The target is a dimethylamine monooxygenase subunit DmmA family protein from Bacillus tianshenii.

Target sequence: MMEMERYTLNYAPNKRHYFFCVDEAGLSEIAEVMMHVQSDQASYELFQVVGVEDITVWRTEIEERLYNQKMGTYLYVAASWDKLNVIKRIAIDIGFTEEEAQYHGIGEQEKAVFCGRCHGVTRVKSDLINIECLECGISITISNHFSRKKGAYLGYTDFQ

Starting minibinder: GLKALLEELKENPEDEEVKRRILEALKDPDNAALVFRFARSLANALGPEPELEELAARLKRMALSYTGTEEEAREVIAVFQEFLRVYREVEAAQ

Predicted complex (target, then binder):
Amino acid sequence: MMEMERYTLNYAPNKRHYFFCVDEAGLSEIAEVMMHVQSDQASYELFQVVGVEDITVWRTEIEERLYNQKMGTYLYVAASWDKLNVIKRIAIDIGFTEEEAQYHGIGEQEKAVFCGRCHGVTRVKSDLINIECLECGISITISNHFSRKKGAYLGYTDFQ
Amino acid sequence: GLKALLEELKENPEDEEVKRRILEALKDPDNAALVFRFARSLANALGPEPELEELAARLKRMALSYTGTEEEAREVIAVFQEFLRVYREVEAAQ
């Protein structure tokens, strides 16, 4: 399982309207789904976050566009993790459920990882499942278990 | 627009003039979605509260089947006013 946190976006057919939200990295990731949407002659719109440095303006426009979506709109978001997390929070806050959206994060995700051996926390920006603990130097495997108490993903060594 | 009227009703839930303006806006079948989304956003700001979640879910179901009749619009407004009443109780308790 070398690509644990990478998922392919899947076409969800027969929706009233499709809303695509992408940054520069995400545009290629939605290409296959958008081709299916276009082939079915379905209603859609594309919002691109390109060249916008002011997160306040960018966030406000997405909030407004999602807020005004009609019932039955299906949401696709493909973007770098920082932007994805913001957009996903907005969508959830407005009432999009898991059945009404797909989210695809791109690139390296910033993570805090708790070392099971030395109990140190290592902060990394990586999409790999193995990292080096900065405190004790051992190779640790990042689990999918996020501990709210520790504020970090749990990491352990295969040697134990 | 409708979002501003919903904000006004939130401030004065029994305002009959604002209620009438919302009724007029709800002749557009797609505007019931905005009532649901407004309620969803308020509920999320307070965290999970069972009664608010139930009322927001009810508003969502109504919006999904909404056709824009006056009977439907009055029911949406009534459920939204109940939502606002509960919202204020939960907010005051925090």

Nothing here has been tested at the bench: every structure and every effect on binding is a computed prediction.

## Phe36Asp and Leu64Tyr

Q: The binder's Phe36, in helix 3, rests against target Met71 and Gly95, and its Leu64, in helix 4, also touches Met71. What do Phe36Asp and Leu64Tyr do?

A: Predicted affinity decreases sharply, and no reliable complex forms in the model. A charged aspartate probably suits this nonpolar patch badly, though the tyrosine may share the blame.

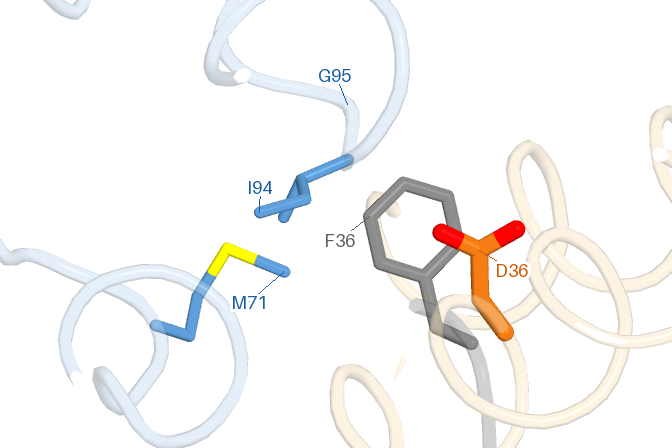
Phe36Asp near target Met71, Ile94 and Gly95, with the old side chain gray, the new one orange and the target blue. The close-ups each come from a single predicted structure, whose polar contacts are dashed; the text follows the consensus of the predictions, so the two can differ.

## Asn44Arg and Lys60Phe

Q: The binder's Asn44 hydrogen-bonds to the backbone of target Ile92 and Asp93, while Lys60 touches Met71 and forms a salt bridge with Glu100. How do Asn44Arg and Lys60Phe fare?

A: The pair is predicted to be very harmful, leaving the binder's placement uncertain. Phenylalanine cannot make the salt bridge, and arginine may be too long to sit against the backbone.

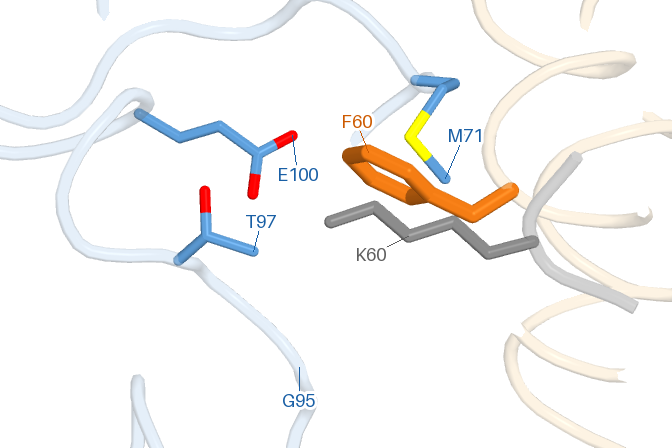
Lys60Phe near target Met71 and Glu100.

## Leu34Val and Phe36Val

Q: The binder's Leu34 lies against target Tyr67 and hydrogen-bonds to it through the backbone, while Phe36 covers Met71 and Gly95. What about Leu34Val with Phe36Val?

A: This candidate is a far poorer predicted binder, without a dependable docking position. Valine is still hydrophobic, but it has less reach and is less comfortable in a helix, and either could matter.

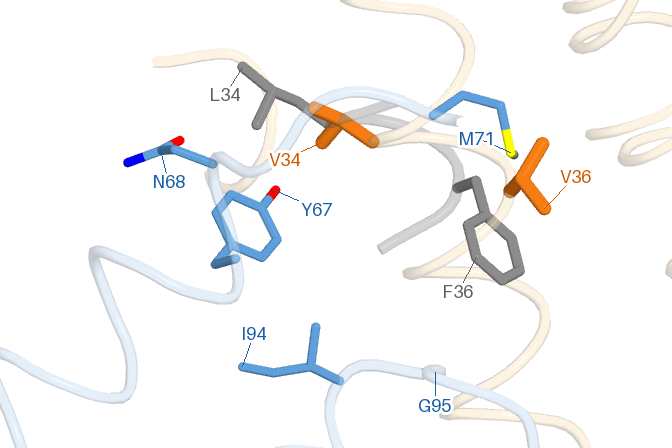
Leu34Val and Phe36Val near target Tyr67, Met71 and Gly95.

## Ala25Arg and Ser41Gln

Q: The binder's Ala25, in helix 2, has no consistent contact with the target, and Ser41 hydrogen-bonds to the backbone of target Asp93. What follows from Ala25Arg and Ser41Gln?

A: They are predicted to improve binding, and both enter the running best. Arg25 stays clear of the target, while Gln41 reaches Tyr67. The longer side chain at 41 is the likelier explanation, although neither mutation is tested alone.

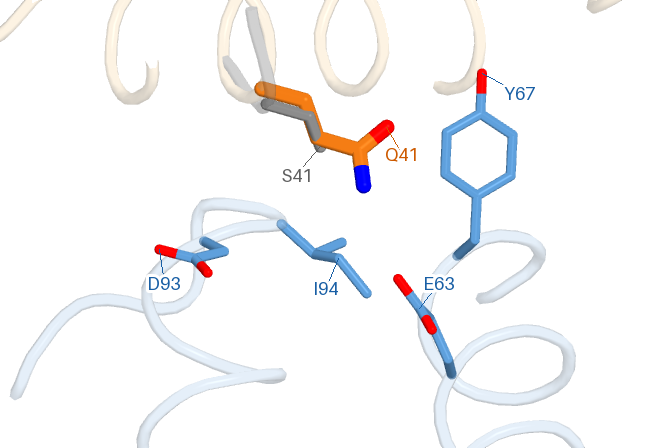
Ser41Gln near target Glu63, Tyr67 and Asp93.

## Lys3Arg

Q: Lys3, in the binder's first helix, leans on target Tyr67. What does Lys3Arg change?

A: Predicted affinity increases, so the mutation is kept. Arg3 still touches Tyr67 and adds a salt bridge to target Glu63, which now also hydrogen-bonds with the binder's Gln41. Arginine's broad charged tip probably bridges to the acid more readily than lysine's.

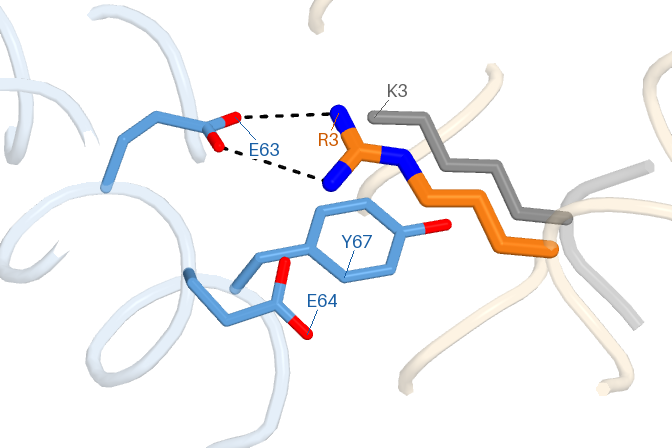
Lys3Arg near target Glu63 and Tyr67.

## Phe36Ser

Q: In the running best, Phe36 sits over target Gly95. What is the effect of Phe36Ser?

A: It is predicted to impair binding severely, and the model cannot settle on a complex. Glycine has no side chain, so a flat ring can lie close against it, and serine probably leaves that surface uncovered.

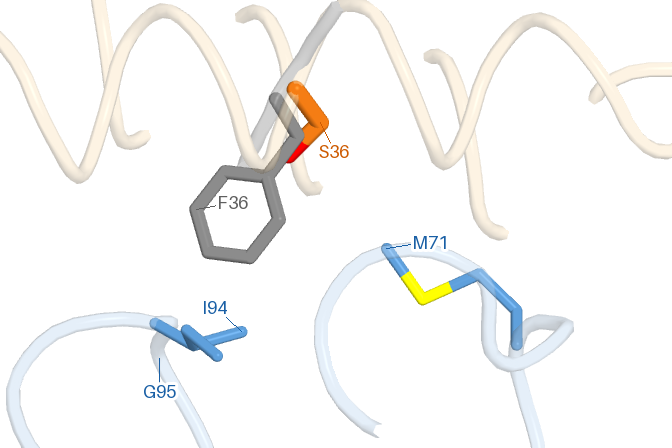
Phe36Ser near target Met71, Ile94 and Gly95.

## Arg37Pro

Q: The binder's Arg37 runs along target Tyr67 and Ile94 and hydrogen-bonds to the backbone of Gln69. How does Arg37Pro do?

A: Predicted affinity decreases steeply, with no trustworthy binding mode. Proline lacks arginine's reach and hydrogen-bond donors, and it may also kink helix 3.

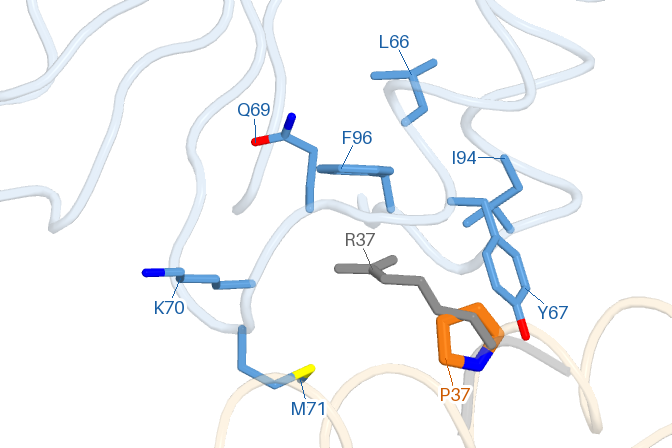
Arg37Pro, overlaid on the earlier pose, near target Tyr67, Gln69 and Ile94.

## Leu34Met and Phe36Trp

Q: The binder's Leu34 now touches target Tyr67 and Asn68, and Phe36 remains over Gly95. What do Leu34Met and Phe36Trp bring?

A: Together they are predicted to be highly harmful, and the docking becomes unreliable. Both keep their hydrophobic character, so shape may be the problem, perhaps tryptophan's bulk. The methionine cannot be ruled out.

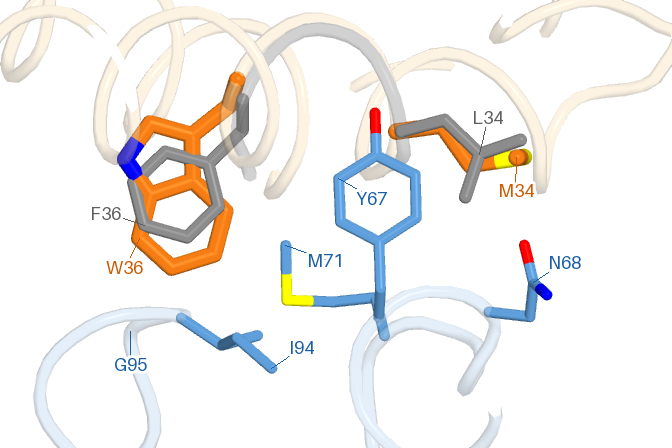
Leu34Met and Phe36Trp near target Tyr67, Asn68 and Gly95.

## Glu54Arg

Q: Glu54, in the binder's helix 4, makes no lasting contact with the target. Does Glu54Arg matter?

A: It is predicted to be helpful and joins the running best. Arg54 does not engage the target either, so the contacts leave this gain unexplained.

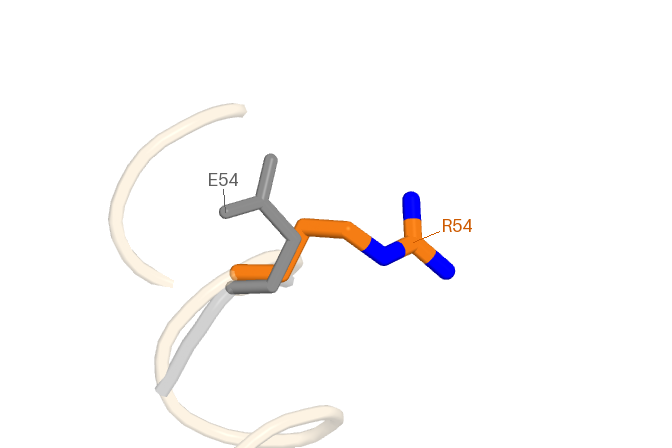
Glu54Arg, with no target residue close enough to draw.

## Arg37Glu and Asn44Glu

Q: The binder's Arg37 now hydrogen-bonds to the backbone of target Tyr67, Gln69 and Lys70, and Asn44 to that of Asp93. What happens with Arg37Glu and Asn44Glu?

A: The result is a much poorer predicted binder that the model cannot place with confidence. Backbone carbonyls need hydrogen-bond donors, and glutamate offers none, which could hurt at either site.

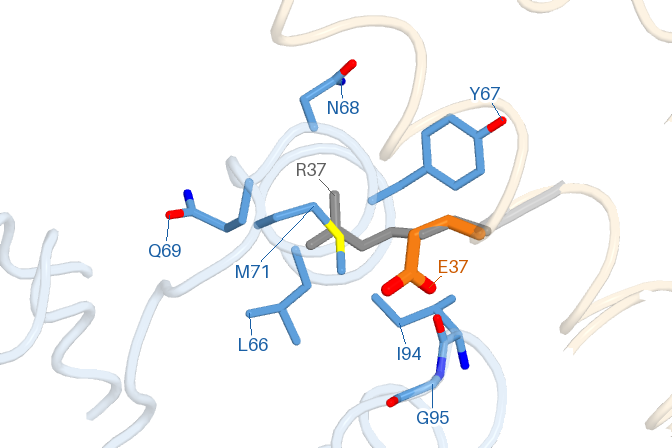
Arg37Glu, overlaid on the earlier pose, near target Tyr67 and Gln69.

## Arg37Leu

Q: Besides its hydrogen bonds, the binder's Arg37 presses against target Tyr67 and Gln69. How does Arg37Leu compare?

A: It is predicted to impair binding greatly. The binder docks differently, with Leu37 against target Leu27, Ile30, Ala31 and Met34. Leucine suits a helix, so arginine's hydrogen bonds are probably what hold the original arrangement.

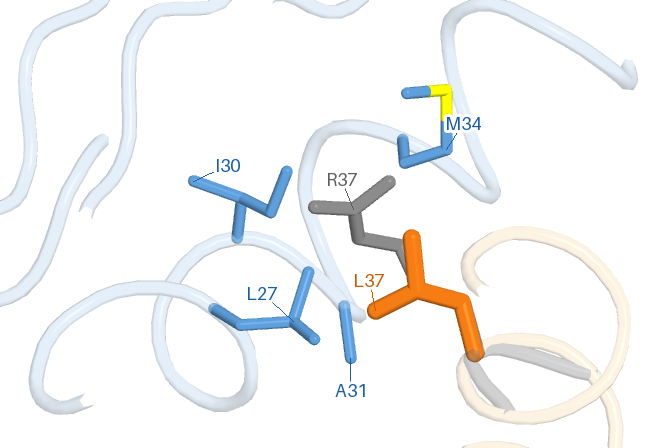
Arg37Leu, with the earlier binder overlaid, near target Leu27, Ile30, Ala31 and Met34.

## Arg37Thr and Lys60Tyr

Q: The binder's Arg37 grips the target backbone around Gln69, and Lys60 meets Met71 and Glu100. What comes of Arg37Thr with Lys60Tyr?

A: Predicted affinity decreases heavily, and no convincing complex emerges. Threonine is probably too short to reach the backbone, and tyrosine gives up the salt bridge.

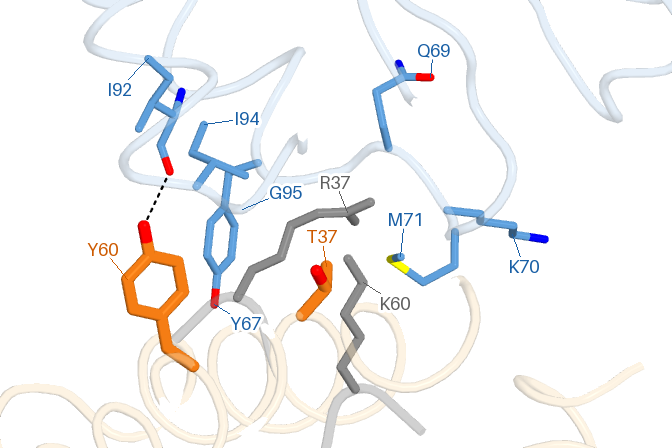
Arg37Thr and Lys60Tyr near target Tyr67, Gln69 and Met71.

## Arg40Glu and Lys60Glu

Q: The binder's Arg40 lies across target Ile94 and Gly95, and Lys60 pairs with Glu100. What do Arg40Glu and Lys60Glu do?

A: They are predicted to be very harmful, leaving the docking in doubt. Glu60 would face a like charge at target Glu100, and Glu40 would sit near Asp93, so repulsion is plausible at both.

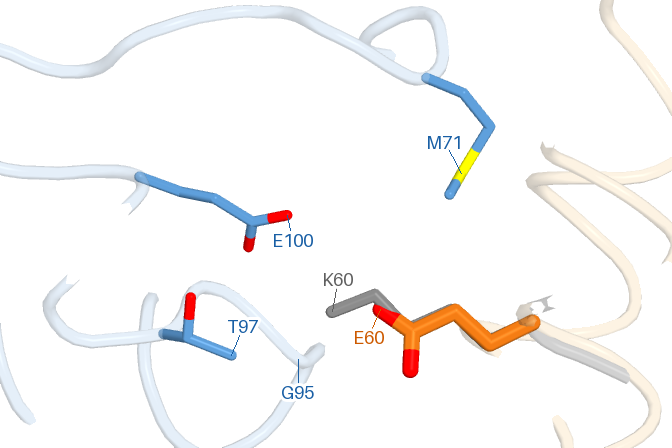
Lys60Glu, overlaid on the earlier pose, near target Met71 and Glu100.

## Asn44Ser and Leu64Glu

Q: The binder's Asn44 hydrogen-bonds to the backbone of target Asp93, and Leu64 touches Met71. How do Asn44Ser and Leu64Glu fare?

A: This candidate is a better predicted binder and becomes the running best. Ser44 keeps the hydrogen bond and nestles against Asp93. The binder's Glu64 still touches Met71, despite the like charge of target Glu100 nearby.

Elsewhere, Phe36 regains target Met71, Gln41 makes a backbone hydrogen bond with Asp93, and Arg37 picks up Ile94 while losing side-on contact with Gln69 and its bond to Lys70. The smaller serine may let helix 3 settle closer, but neither mutation can be credited alone.

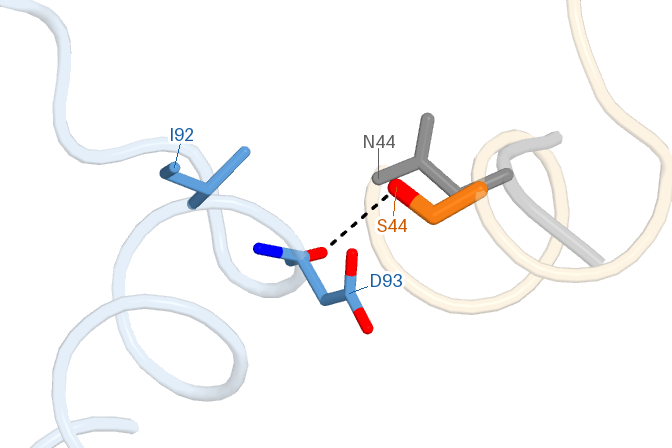
Asn44Ser near target Ile92 and Asp93.

## Arg3Glu

Q: The binder's Arg3 forms a salt bridge with target Glu63 and touches Tyr67. What is the effect of Arg3Glu?

A: It is predicted to impair binding badly, and the binder finds no secure position. Attraction to Glu63 presumably turns into repulsion, which fits with lysine and arginine both being accepted here.

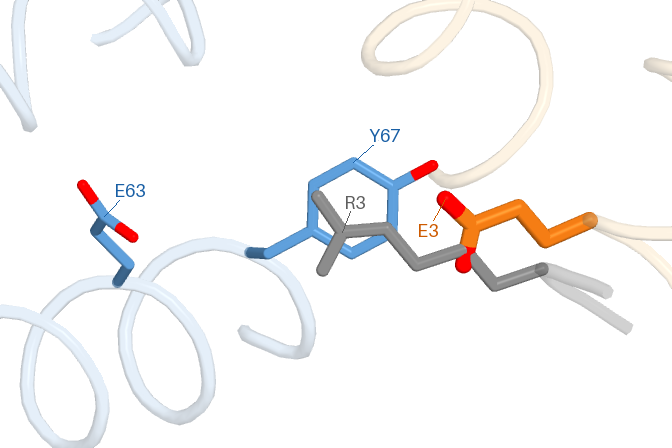
Arg3Glu near target Glu63 and Tyr67.

## Asp30Glu

Q: The binder's Asp30 forms salt bridges with target Arg16 and Lys70. What does Asp30Glu change?

A: It is predicted to be harmless but brings no gain, so Asp30 stays. Glu30 keeps the bridge to Arg16 and touches Lys70 without bridging to it. Preserving the negative charge may be enough.

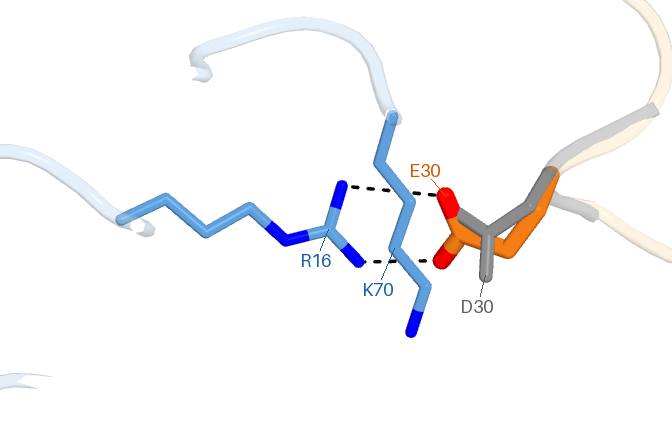
Asp30Glu near target Arg16 and Lys70.

## Gln41Leu

Q: The binder's Gln41 hydrogen-bonds to target Glu63 and the Asp93 backbone, and lies against Tyr67 and Ile94. What about Gln41Leu?

A: Predicted affinity is about the same, and Gln41 is retained. Leu41 keeps the Tyr67 and Ile94 contacts but neither hydrogen bond. The binder's Ser44 loses its bond to Asp93, while Arg40 gains contact with Asp93 and a bond to the Ile92 backbone. Filling the space may matter more here than polarity.

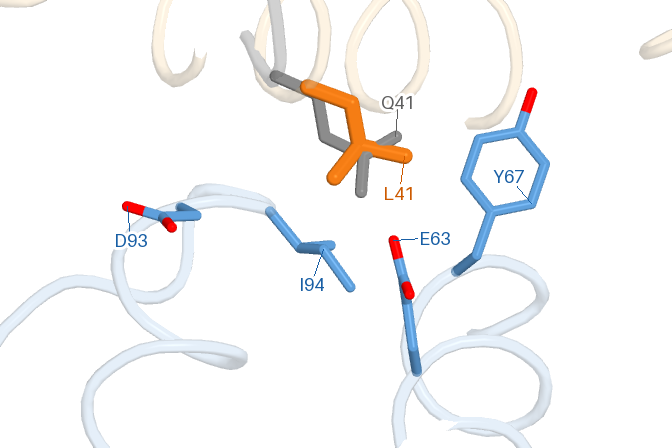
Gln41Leu near target Glu63, Tyr67, Asp93 and Ile94.

## What this target wants

The best design carries Lys3Arg, Ala25Arg, Ser41Gln, Asn44Ser, Glu54Arg and Leu64Glu. It is a far better predicted binder than the starting design, and its interface is modelled with confidence.

Final sequence: GLRALLEELKENPEDEEVKRRILERLKDPDNAALVFRFARQLASALGPEPELERLAARLKRMAESYTGTEEEAREVIAVFQEFLRVYREVEAAQ

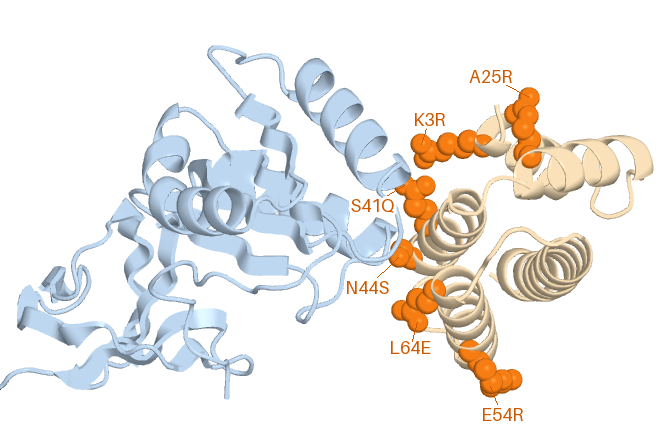
The final complex, with the target pale blue, the binder pale orange and the mutated side chains as orange spheres.

The predictions favor a binder whose helix 3 lies across target Tyr67, Met71, Ile94 and Gly95. The clearest preferences on the binder are phenylalanine at 36, covering Met71 and Gly95, and arginine at 37, donating hydrogen bonds to the backbone around Gln69. Position 41 takes glutamine or leucine against Tyr67 and Ile94, and a small serine fits at 44 beside Asp93.

Around this core, the predictions favor complementary charges: arginine at 3 for target Glu63, an acid at 30 for Arg16 and Lys70, and probably lysine at 60 for Glu100. Leu34, Arg40 and Lys60 seem worth keeping, although each is only ever changed alongside another residue. The changes to avoid, as modelled, are shrinking Phe36, replacing Arg37 and putting an acid opposite target Glu63.